# Single and paired changes in a minibinder against a CheW-like domain

The target was a CheW-like domain-containing protein from Betaproteobacteria, and the sequence used may represent only one of its domains.

Target sequence: MSKRVSLKQFQQDLSDRLQIATSQSTANSRLAIRVGTQNWLIDLAEISEVITPSPFASVPLTQTWFLGVTNIRGKLFSVIDLPGFAGQSNIQRNLDNRLLIVHPRFATNAALLIDQALGLRNINKMQAETGNDQSAWCSSTHRDDNGDIWHNLNMAALVTDPKFLAVGI

Starting binder, a helical design of 63 residues: SDEEKIEEIIEMLKELEEEIEEEAASDEGDEDELESLRETYEQALRMILSGNSLEEILRFLQQ

Predicted complex (target, then binder):
């Protein structure tokens, strides 16, 4: 049968795993994502959901990476173009794009638009790298067996970054 | 309902943006009024980002 996993099945599988990770504290398992030209890893406990992007209302007089606002399950969320926030070009929309819902414990209603979710990775299968040229919300850098570089995202640092909080203009 | 509150918030933000644009385009515009409008807009955006309740955001915008 088709190799394609339906969007609903992918979302449900990941949602189930996020629930388990929150309760079990799985320190080595990460969600792998594409952010523009970069590969990033996120602790599953830092995300509450991964969903297909819903329509959002644009809000003028904001930074280009602040795409607008949307209703997610009765709450108003800010939609953030993560590659744009990272200093790359904003996402050109396609069917691979996802919204990462920041976990409520971070006291923010932010939905991060990413290029693609790439599944799960075990950070123990990667080699830690010492790097100096990283964003303030990159906590570590790792190299996988294929030589690809992965940036470990620090969600607390992201949502408290002064640039993230300075939405206007 | 929550959906109605969200729609009202978005409408109020659009109205506020229109007021800002009108004040900024006026040759005789009041710079204190323009700054006050922009501060209100930015504060509303910060409240949304910070996950304030819909009622808190509505009350702020309606004052």
């Amino acid at each position: 049968m088709s190799k394609r996993v339906s969007l609903k099945q992918f979302q449900q599988d990941l949602s189930d795993r996020l629930q388990i990770a929150t309760s079990q504290s799985t320190a080595n398992s990460r969600l792998a994502i594409r952010v523009g030209t970069q590969n990033w890893l996120i602790d599953l406990a830092e995300i509450s959901e991964v969903i297909t992007p819903s329509p959002f209302a644009s809000v003028p007089l904001t930074q280009t990476w602040f795409l607008g606002v949307t209703n997610i399950r009765g709450k108003l969320f800010s939609v953030i173009d993560l590659p744009g926030f990272a200093g790359q070009s904003n996402i050109q929309r396609n069917l691979d794009n996802r919204l990462l819902i920041v976990h409520p414990r971070f006291a923010t209603n932010a939905a991060l638009l990413i290029d693609q979710a790439l599944g799960l990775r075990n950070i123990n299968k990667m080699q830690a790298e010492t790097g100096n040229d990283q964003s303030a919300w990159c906590s570590s850098t790792h190299r996988d067996d294929n030589g690809d570089i992965w940036h470990n995202l620090n969600m607390a640092a992201l949502v408290t970054d002064p640039k993230f909080l300075a939405v206007g203009i | 309902s929550d959906e109605e509150k969200i729609e009202e918030i978005i409408e109020m933000l659009k109205e506020l943006e229109e007021e800002i644009e009108e004040e900024a385009a006026s040759d005789e515009g009041d710079e204190d009024e323009l700054e006050s409008l922009r501060e209100t807009y930015e504060q509303a955006l910060r409240m949304i980002l910070s996950g304030n309740s819909l009622e808190e955001i509505l009350r702020f915008l309606q004052q």

The site was largely nonpolar. Binder helix 1 lay along target loop residues A57, P60, L61 and G74 and strand residues V69, N71 and L76. Helix 2 shared part of this surface and extended to the target's T62, T108, N109, F164, L165 and V167.

All structures and binding effects described here were computed, and none was measured. Each variant was built on, and compared with, the best design at that point, called the incumbent. Changed positions always belong to the binder.

## L49→K

L49→K was predicted to reduce affinity sharply. The leucine, in helix 2, had rested against target F164 and L165 while its backbone hydrogen-bonded to T108 and N109. With lysine, no reliable bound arrangement emerged, plausibly because a charged group is costly to bury among nonpolar side chains.

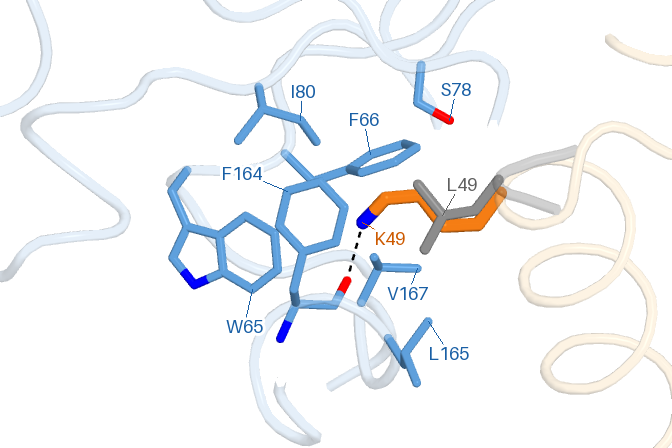
L49→K near target F66, F164, L165 and V167, with the old side chain in gray, the new one in orange and target residues in blue. These views use one predicted model apiece and draw its polar contacts as dashes; some don't hold up in repeat predictions, and the text doesn't count them.

## G51→T

Introducing G51→T left predicted binding intact. The loop glycine had only grazed target N109, whereas threonine lay against A107 and T108. Binder L49 traded its hydrogen bond to T108 for packing, and I10 lost target A57, so gains and losses may have cancelled.

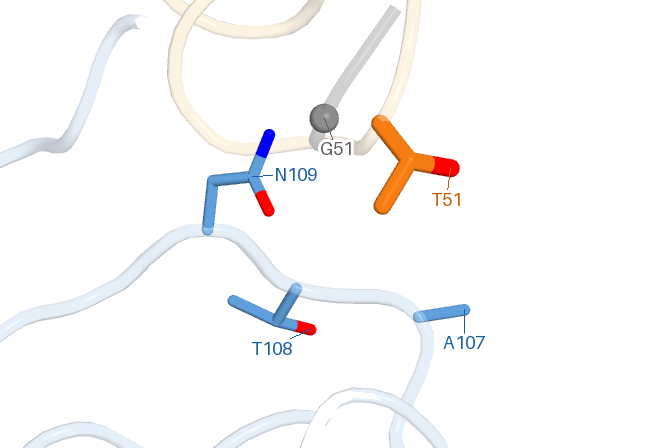
G51→T beside target A107, T108 and N109.

## R59→Q

The R59→Q variant's modelled engagement with the target remained steady. Neither side chain at this helix 3 position made lasting contact with the target.

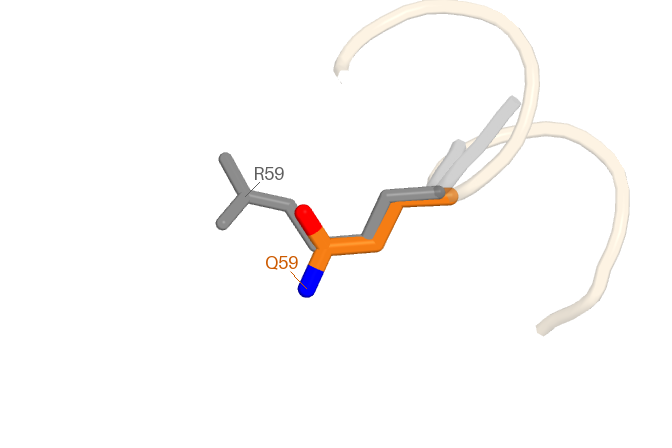
R59→Q, with no target residue near enough to be drawn.

## I48→W/L49→T

When modelled, I48→W/L49→T appeared to impair binding severely. These helix 2 neighbours had covered target V69 and L76, and F164 and L165, respectively, but the variant could not be placed reliably. Added bulk at 48, lost nonpolar surface at 49, or both could have been responsible.

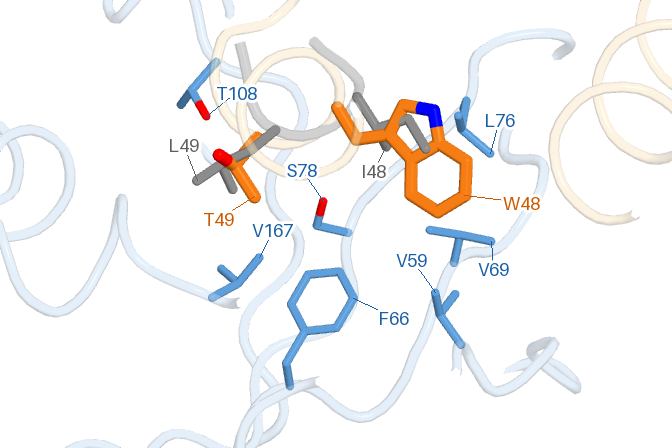
I48→W/L49→T near target F66, V69, L76 and V167.

## Y41→W

Y41→W left the binder's predicted hold looser. Tryptophan kept this helix 2 position against target P60 and L61 but lost the hydrogen bond to the P60 backbone. Tyrosine's hydroxyl therefore probably supplied something that an aromatic ring alone did not.

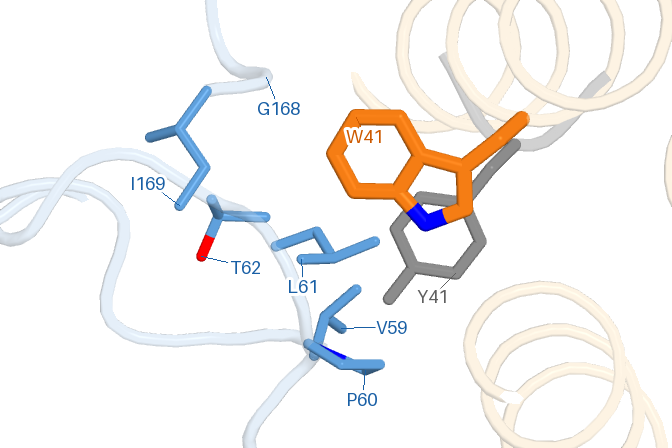
Y41→W beside target P60 and L61.

## D2→S/I6→L

D2→S/I6→L was predicted to preserve affinity. At the start of helix 1, serine only brushed target N71 and G74, where aspartate had lain against G74. Leucine exchanged N71 for T70 while keeping L76, suggesting that either aliphatic shape could serve at position 6.

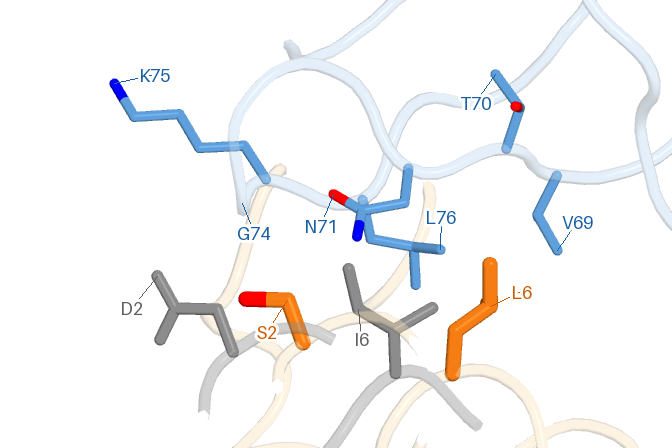
D2→S/I6→L near target T70, N71, G74 and L76.

## D2→N

Introducing D2→N raised predicted binding, and this variant became the incumbent. Asparagine met target G74 just as aspartate had, so the contacts did not explain the gain. Serine had also removed the charge, alongside I6→L, without a net benefit.

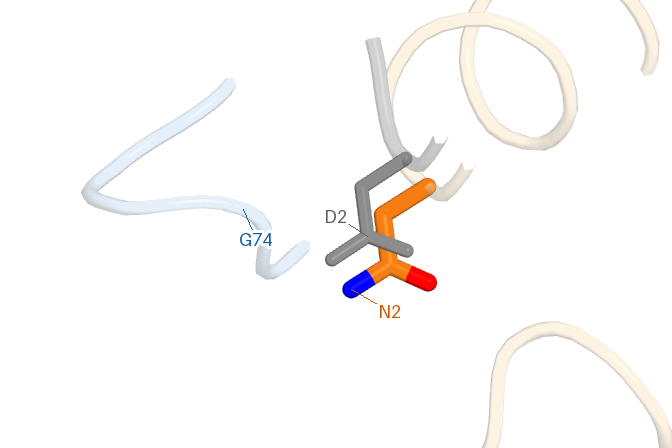
D2→N beside target G74.

## I10→M/G51→Y

The I10→M/G51→Y variant's computed engagement held steady. Methionine retained the helix 1 contact with target V69. Tyrosine spread across P104, A107, T108 and N109, and its backbone hydrogen-bonded to that of A107, yet the pair brought no net advantage.

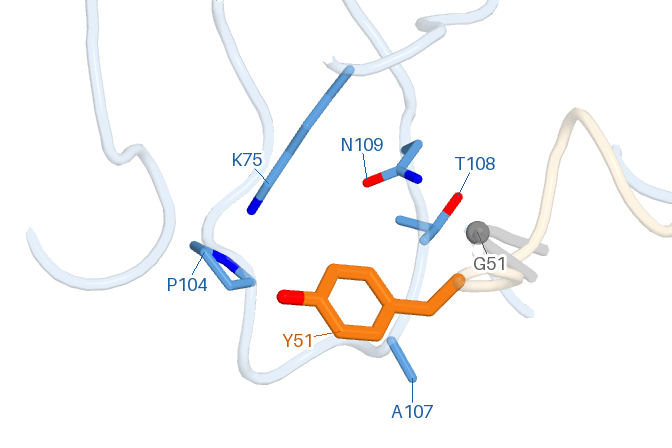
G51→Y near target P104, A107, T108 and N109.

## E17→A

In the model, E17→A appeared to enhance binding greatly, and it was carried forward. Both side chains at this helix 1 position touched target P60 and L61, but alanine probably spared that nonpolar patch a nearby carboxylate. The binder may also have settled better, since its E42 gained a hydrogen bond to the target's G168 backbone and its L54 reached target L76.

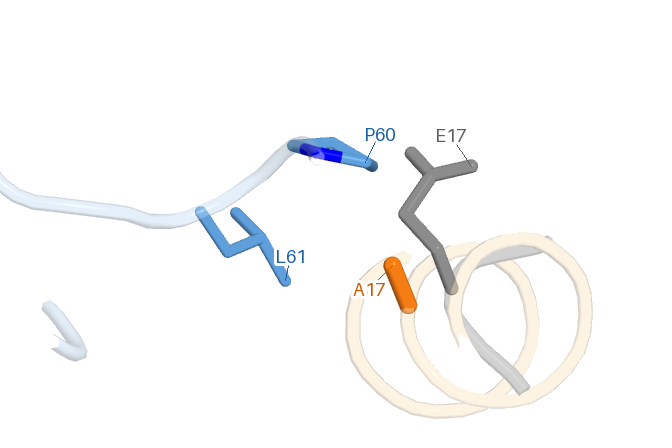
E17→A beside target P60 and L61.

## K14→T/Y41→T

K14→T/Y41→T left the predicted hold far looser. Position 14, in helix 1, lost its faint contact with target S58 and P60. T41 merely skimmed V59, giving up tyrosine's hydrogen bond and its cover of P60 and L61, and binder E42 lost its bond to G168. Removal of the tyrosine was the likelier cause, although this pair did not isolate it.

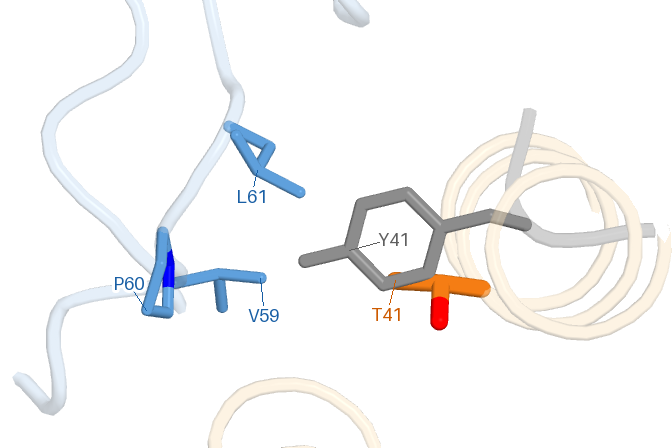
Y41→T near target V59, P60 and L61.

## I20→M/L49→Y

I20→M/L49→Y was predicted to reduce affinity greatly. Methionine kept the helix 1 contact with target L61. Tyrosine retained F164 and L165, added F66, S78, I80 and V167, and hydrogen-bonded to the F164 backbone. However, binder N2 parted from G74 and E42 from G168, so the larger ring may have shifted the whole binder.

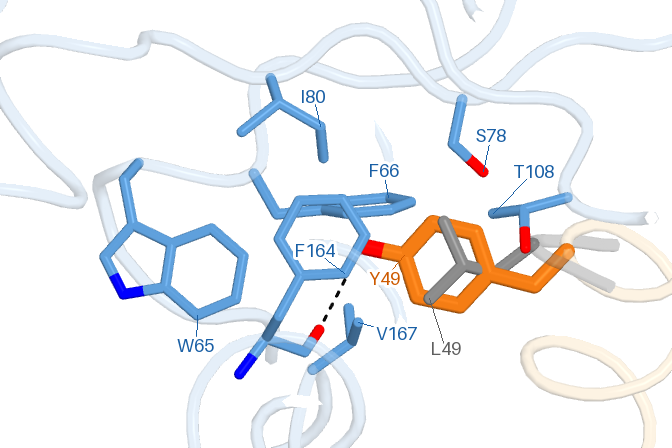
L49→Y among target F66, S78, I80, F164 and V167.

## E21→K

Introducing E21→K left expected binding unchanged. Both residues lay against target L61 from helix 1, presumably through their aliphatic stems, and the sign of the charge seemed unimportant.

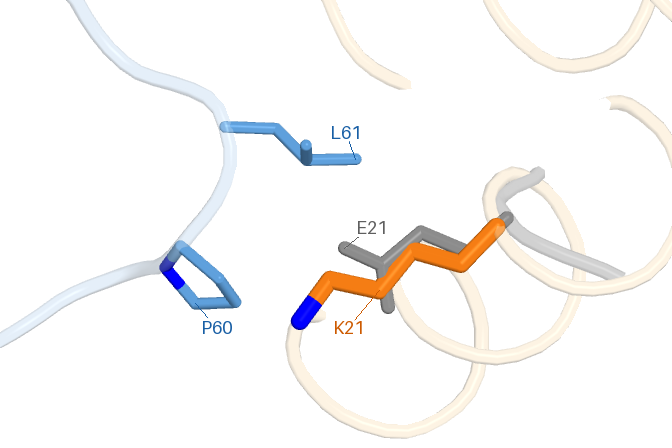
E21→K near target P60 and L61.

## E3→D/K14→H

The E3→D/K14→H variant's predicted engagement intensified, making it the new incumbent. The shorter aspartate turned a glancing helix 1 contact with target N71 into a hydrogen bond. Histidine bonded to the S58 backbone and rested on P60, both of which lysine had only brushed, and binder I6 gained G74. Either change, or both, could have supplied the benefit.

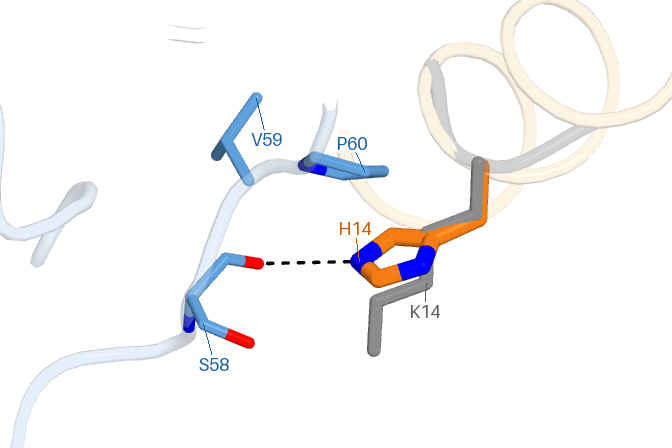
K14→H beside target S58, V59 and P60.

## I10→M/I48→W

Modelled together, I10→M/I48→W appeared to impair binding heavily. Methionine exchanged target A57 for V59 while keeping V69. Tryptophan added V69 to the existing L76 contact, and its backbone bonded to N109. Meanwhile binder N2 lost G74, and I6 lost N71 and G74. Because methionine had been tolerated in an earlier pair, the bulky tryptophan was the stronger suspect, perhaps levering helix 1 away.

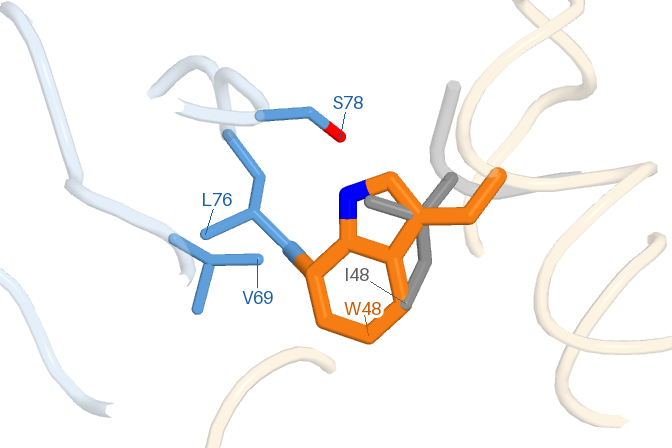
I48→W near target V69, L76 and S78.

## I10→T

I10→T loosened the computed hold on the target. Isoleucine had fitted against target A57 and V69, which the smaller, more polar threonine scarcely reached, and binder I6 lost G74. This patch seemed to need a larger nonpolar side chain.

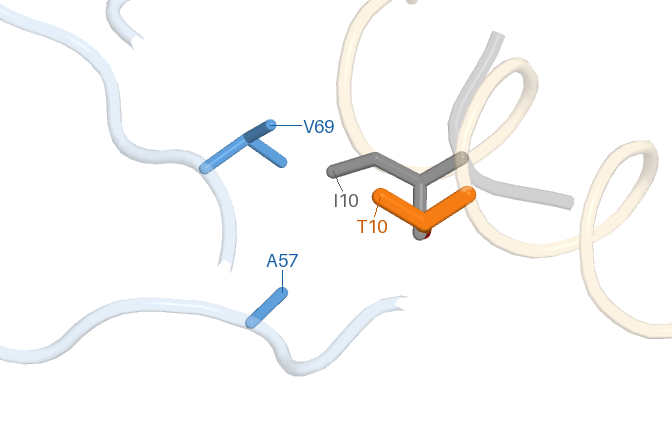
I10→T beside target A57 and V69.

## A17→E/G51→Q

A17→E/G51→Q was predicted to reduce affinity. Glutamine hydrogen-bonded to the target's P104 backbone and lay along A107, T108 and N109. The restored glutamate still touched P60 and L61, but binder I6 lost G74 and E21 lost L61. The decline agreed with the earlier preference for alanine at 17, though glutamine may have contributed.

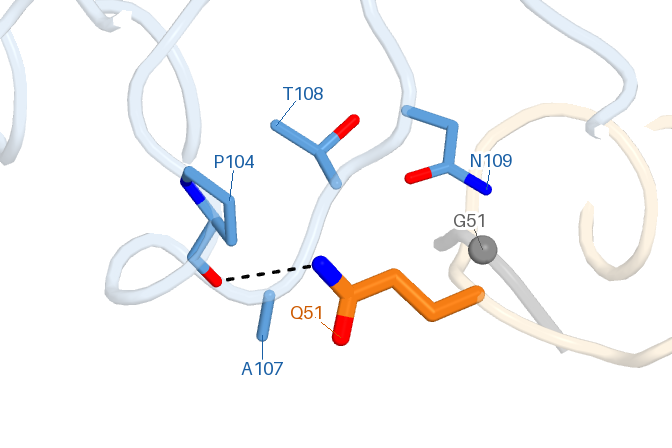
G51→Q near target P104, A107, T108 and N109.

## H14→W/S50→D

Introducing H14→W/S50→D left modelled binding about the same. Tryptophan, which like histidine has a ring NH, kept the bond to the target's S58 backbone and the P60 contact while adding V59. At the end of helix 2, aspartate grazed A107, T108 and N109 as serine had, and binder R46 gained L165.

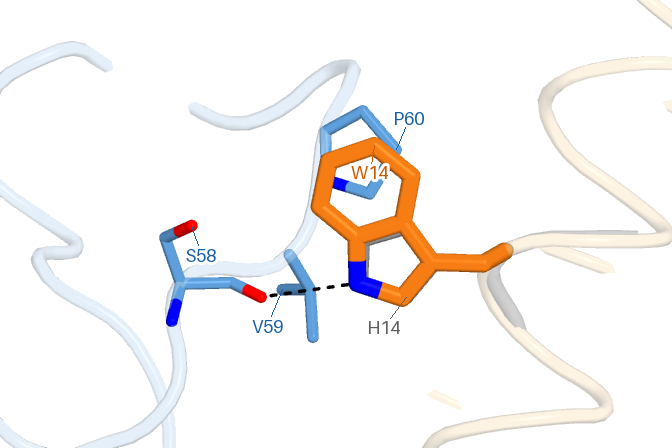
H14→W beside target S58, V59 and P60.

## Q43→R

The Q43→R variant's predicted engagement remained level. Neither residue at this helix 2 position contacted the target consistently. Binder R46 came against L165 and hydrogen-bonded to its backbone, without evident benefit.

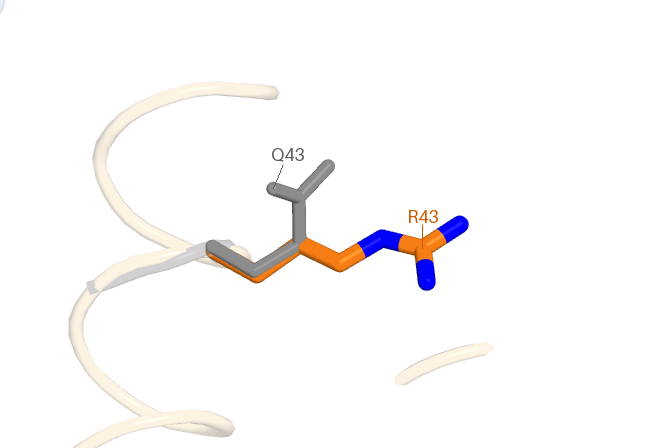
Q43→R, with no target residue within drawing range.

## The resulting design

The best design overall carried D2→N/E3→D/K14→H/E17→A. It was predicted to bind far better than the starting design, with a confidently modelled interface.

Final sequence: SNDEKIEEIIEMLHELAEEIEEEAASDEGDEDELESLRETYEQALRMILSGNSLEEILRFLQQ

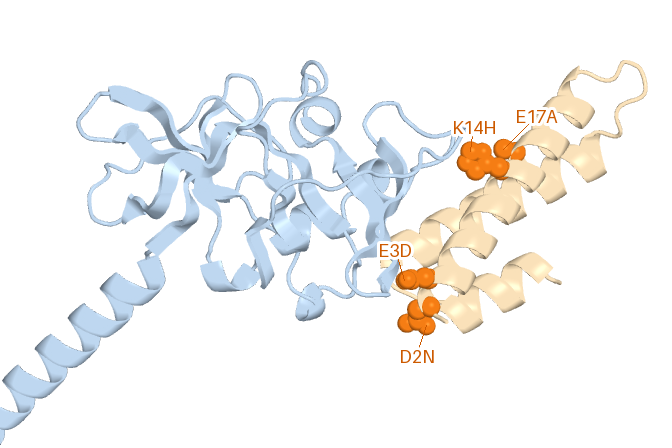
The whole final complex, with the target in pale blue, the binder in pale orange and side chains that differ from the start as orange spheres.

## What the predictions favored

The predictions favored medium-sized aliphatic side chains at the centre of the interface: binder I6, I10 and I48 over the target surface formed by A57, V69 and L76, and L49 against F164 and L165. Leucine at 6 and methionine at 10 were tolerated in pairs, but threonine at 10 and lysine at 49 were disfavored. Every pair that placed tryptophan at 48, or threonine or tyrosine at 49, also fared much worse.

The target's P60/L61 loop was best served by tyrosine at binder position 41, combining cover with a hydrogen bond to the backbone, and by small, uncharged alanine at 17 in place of glutamate. At the rim, the predictions favored asparagine at 2 and the pairing of aspartate at 3, facing target N71, with histidine at 14, facing the S58 backbone. Tryptophan at 14 also appeared acceptable.

The changes tried at binder positions 21, 43, 50, 51 and 59 offered no predicted gain. Extra contacts alone were a poor guide, and the models argued against bulky replacements that gained them locally while the start of helix 1 lost touch with the target.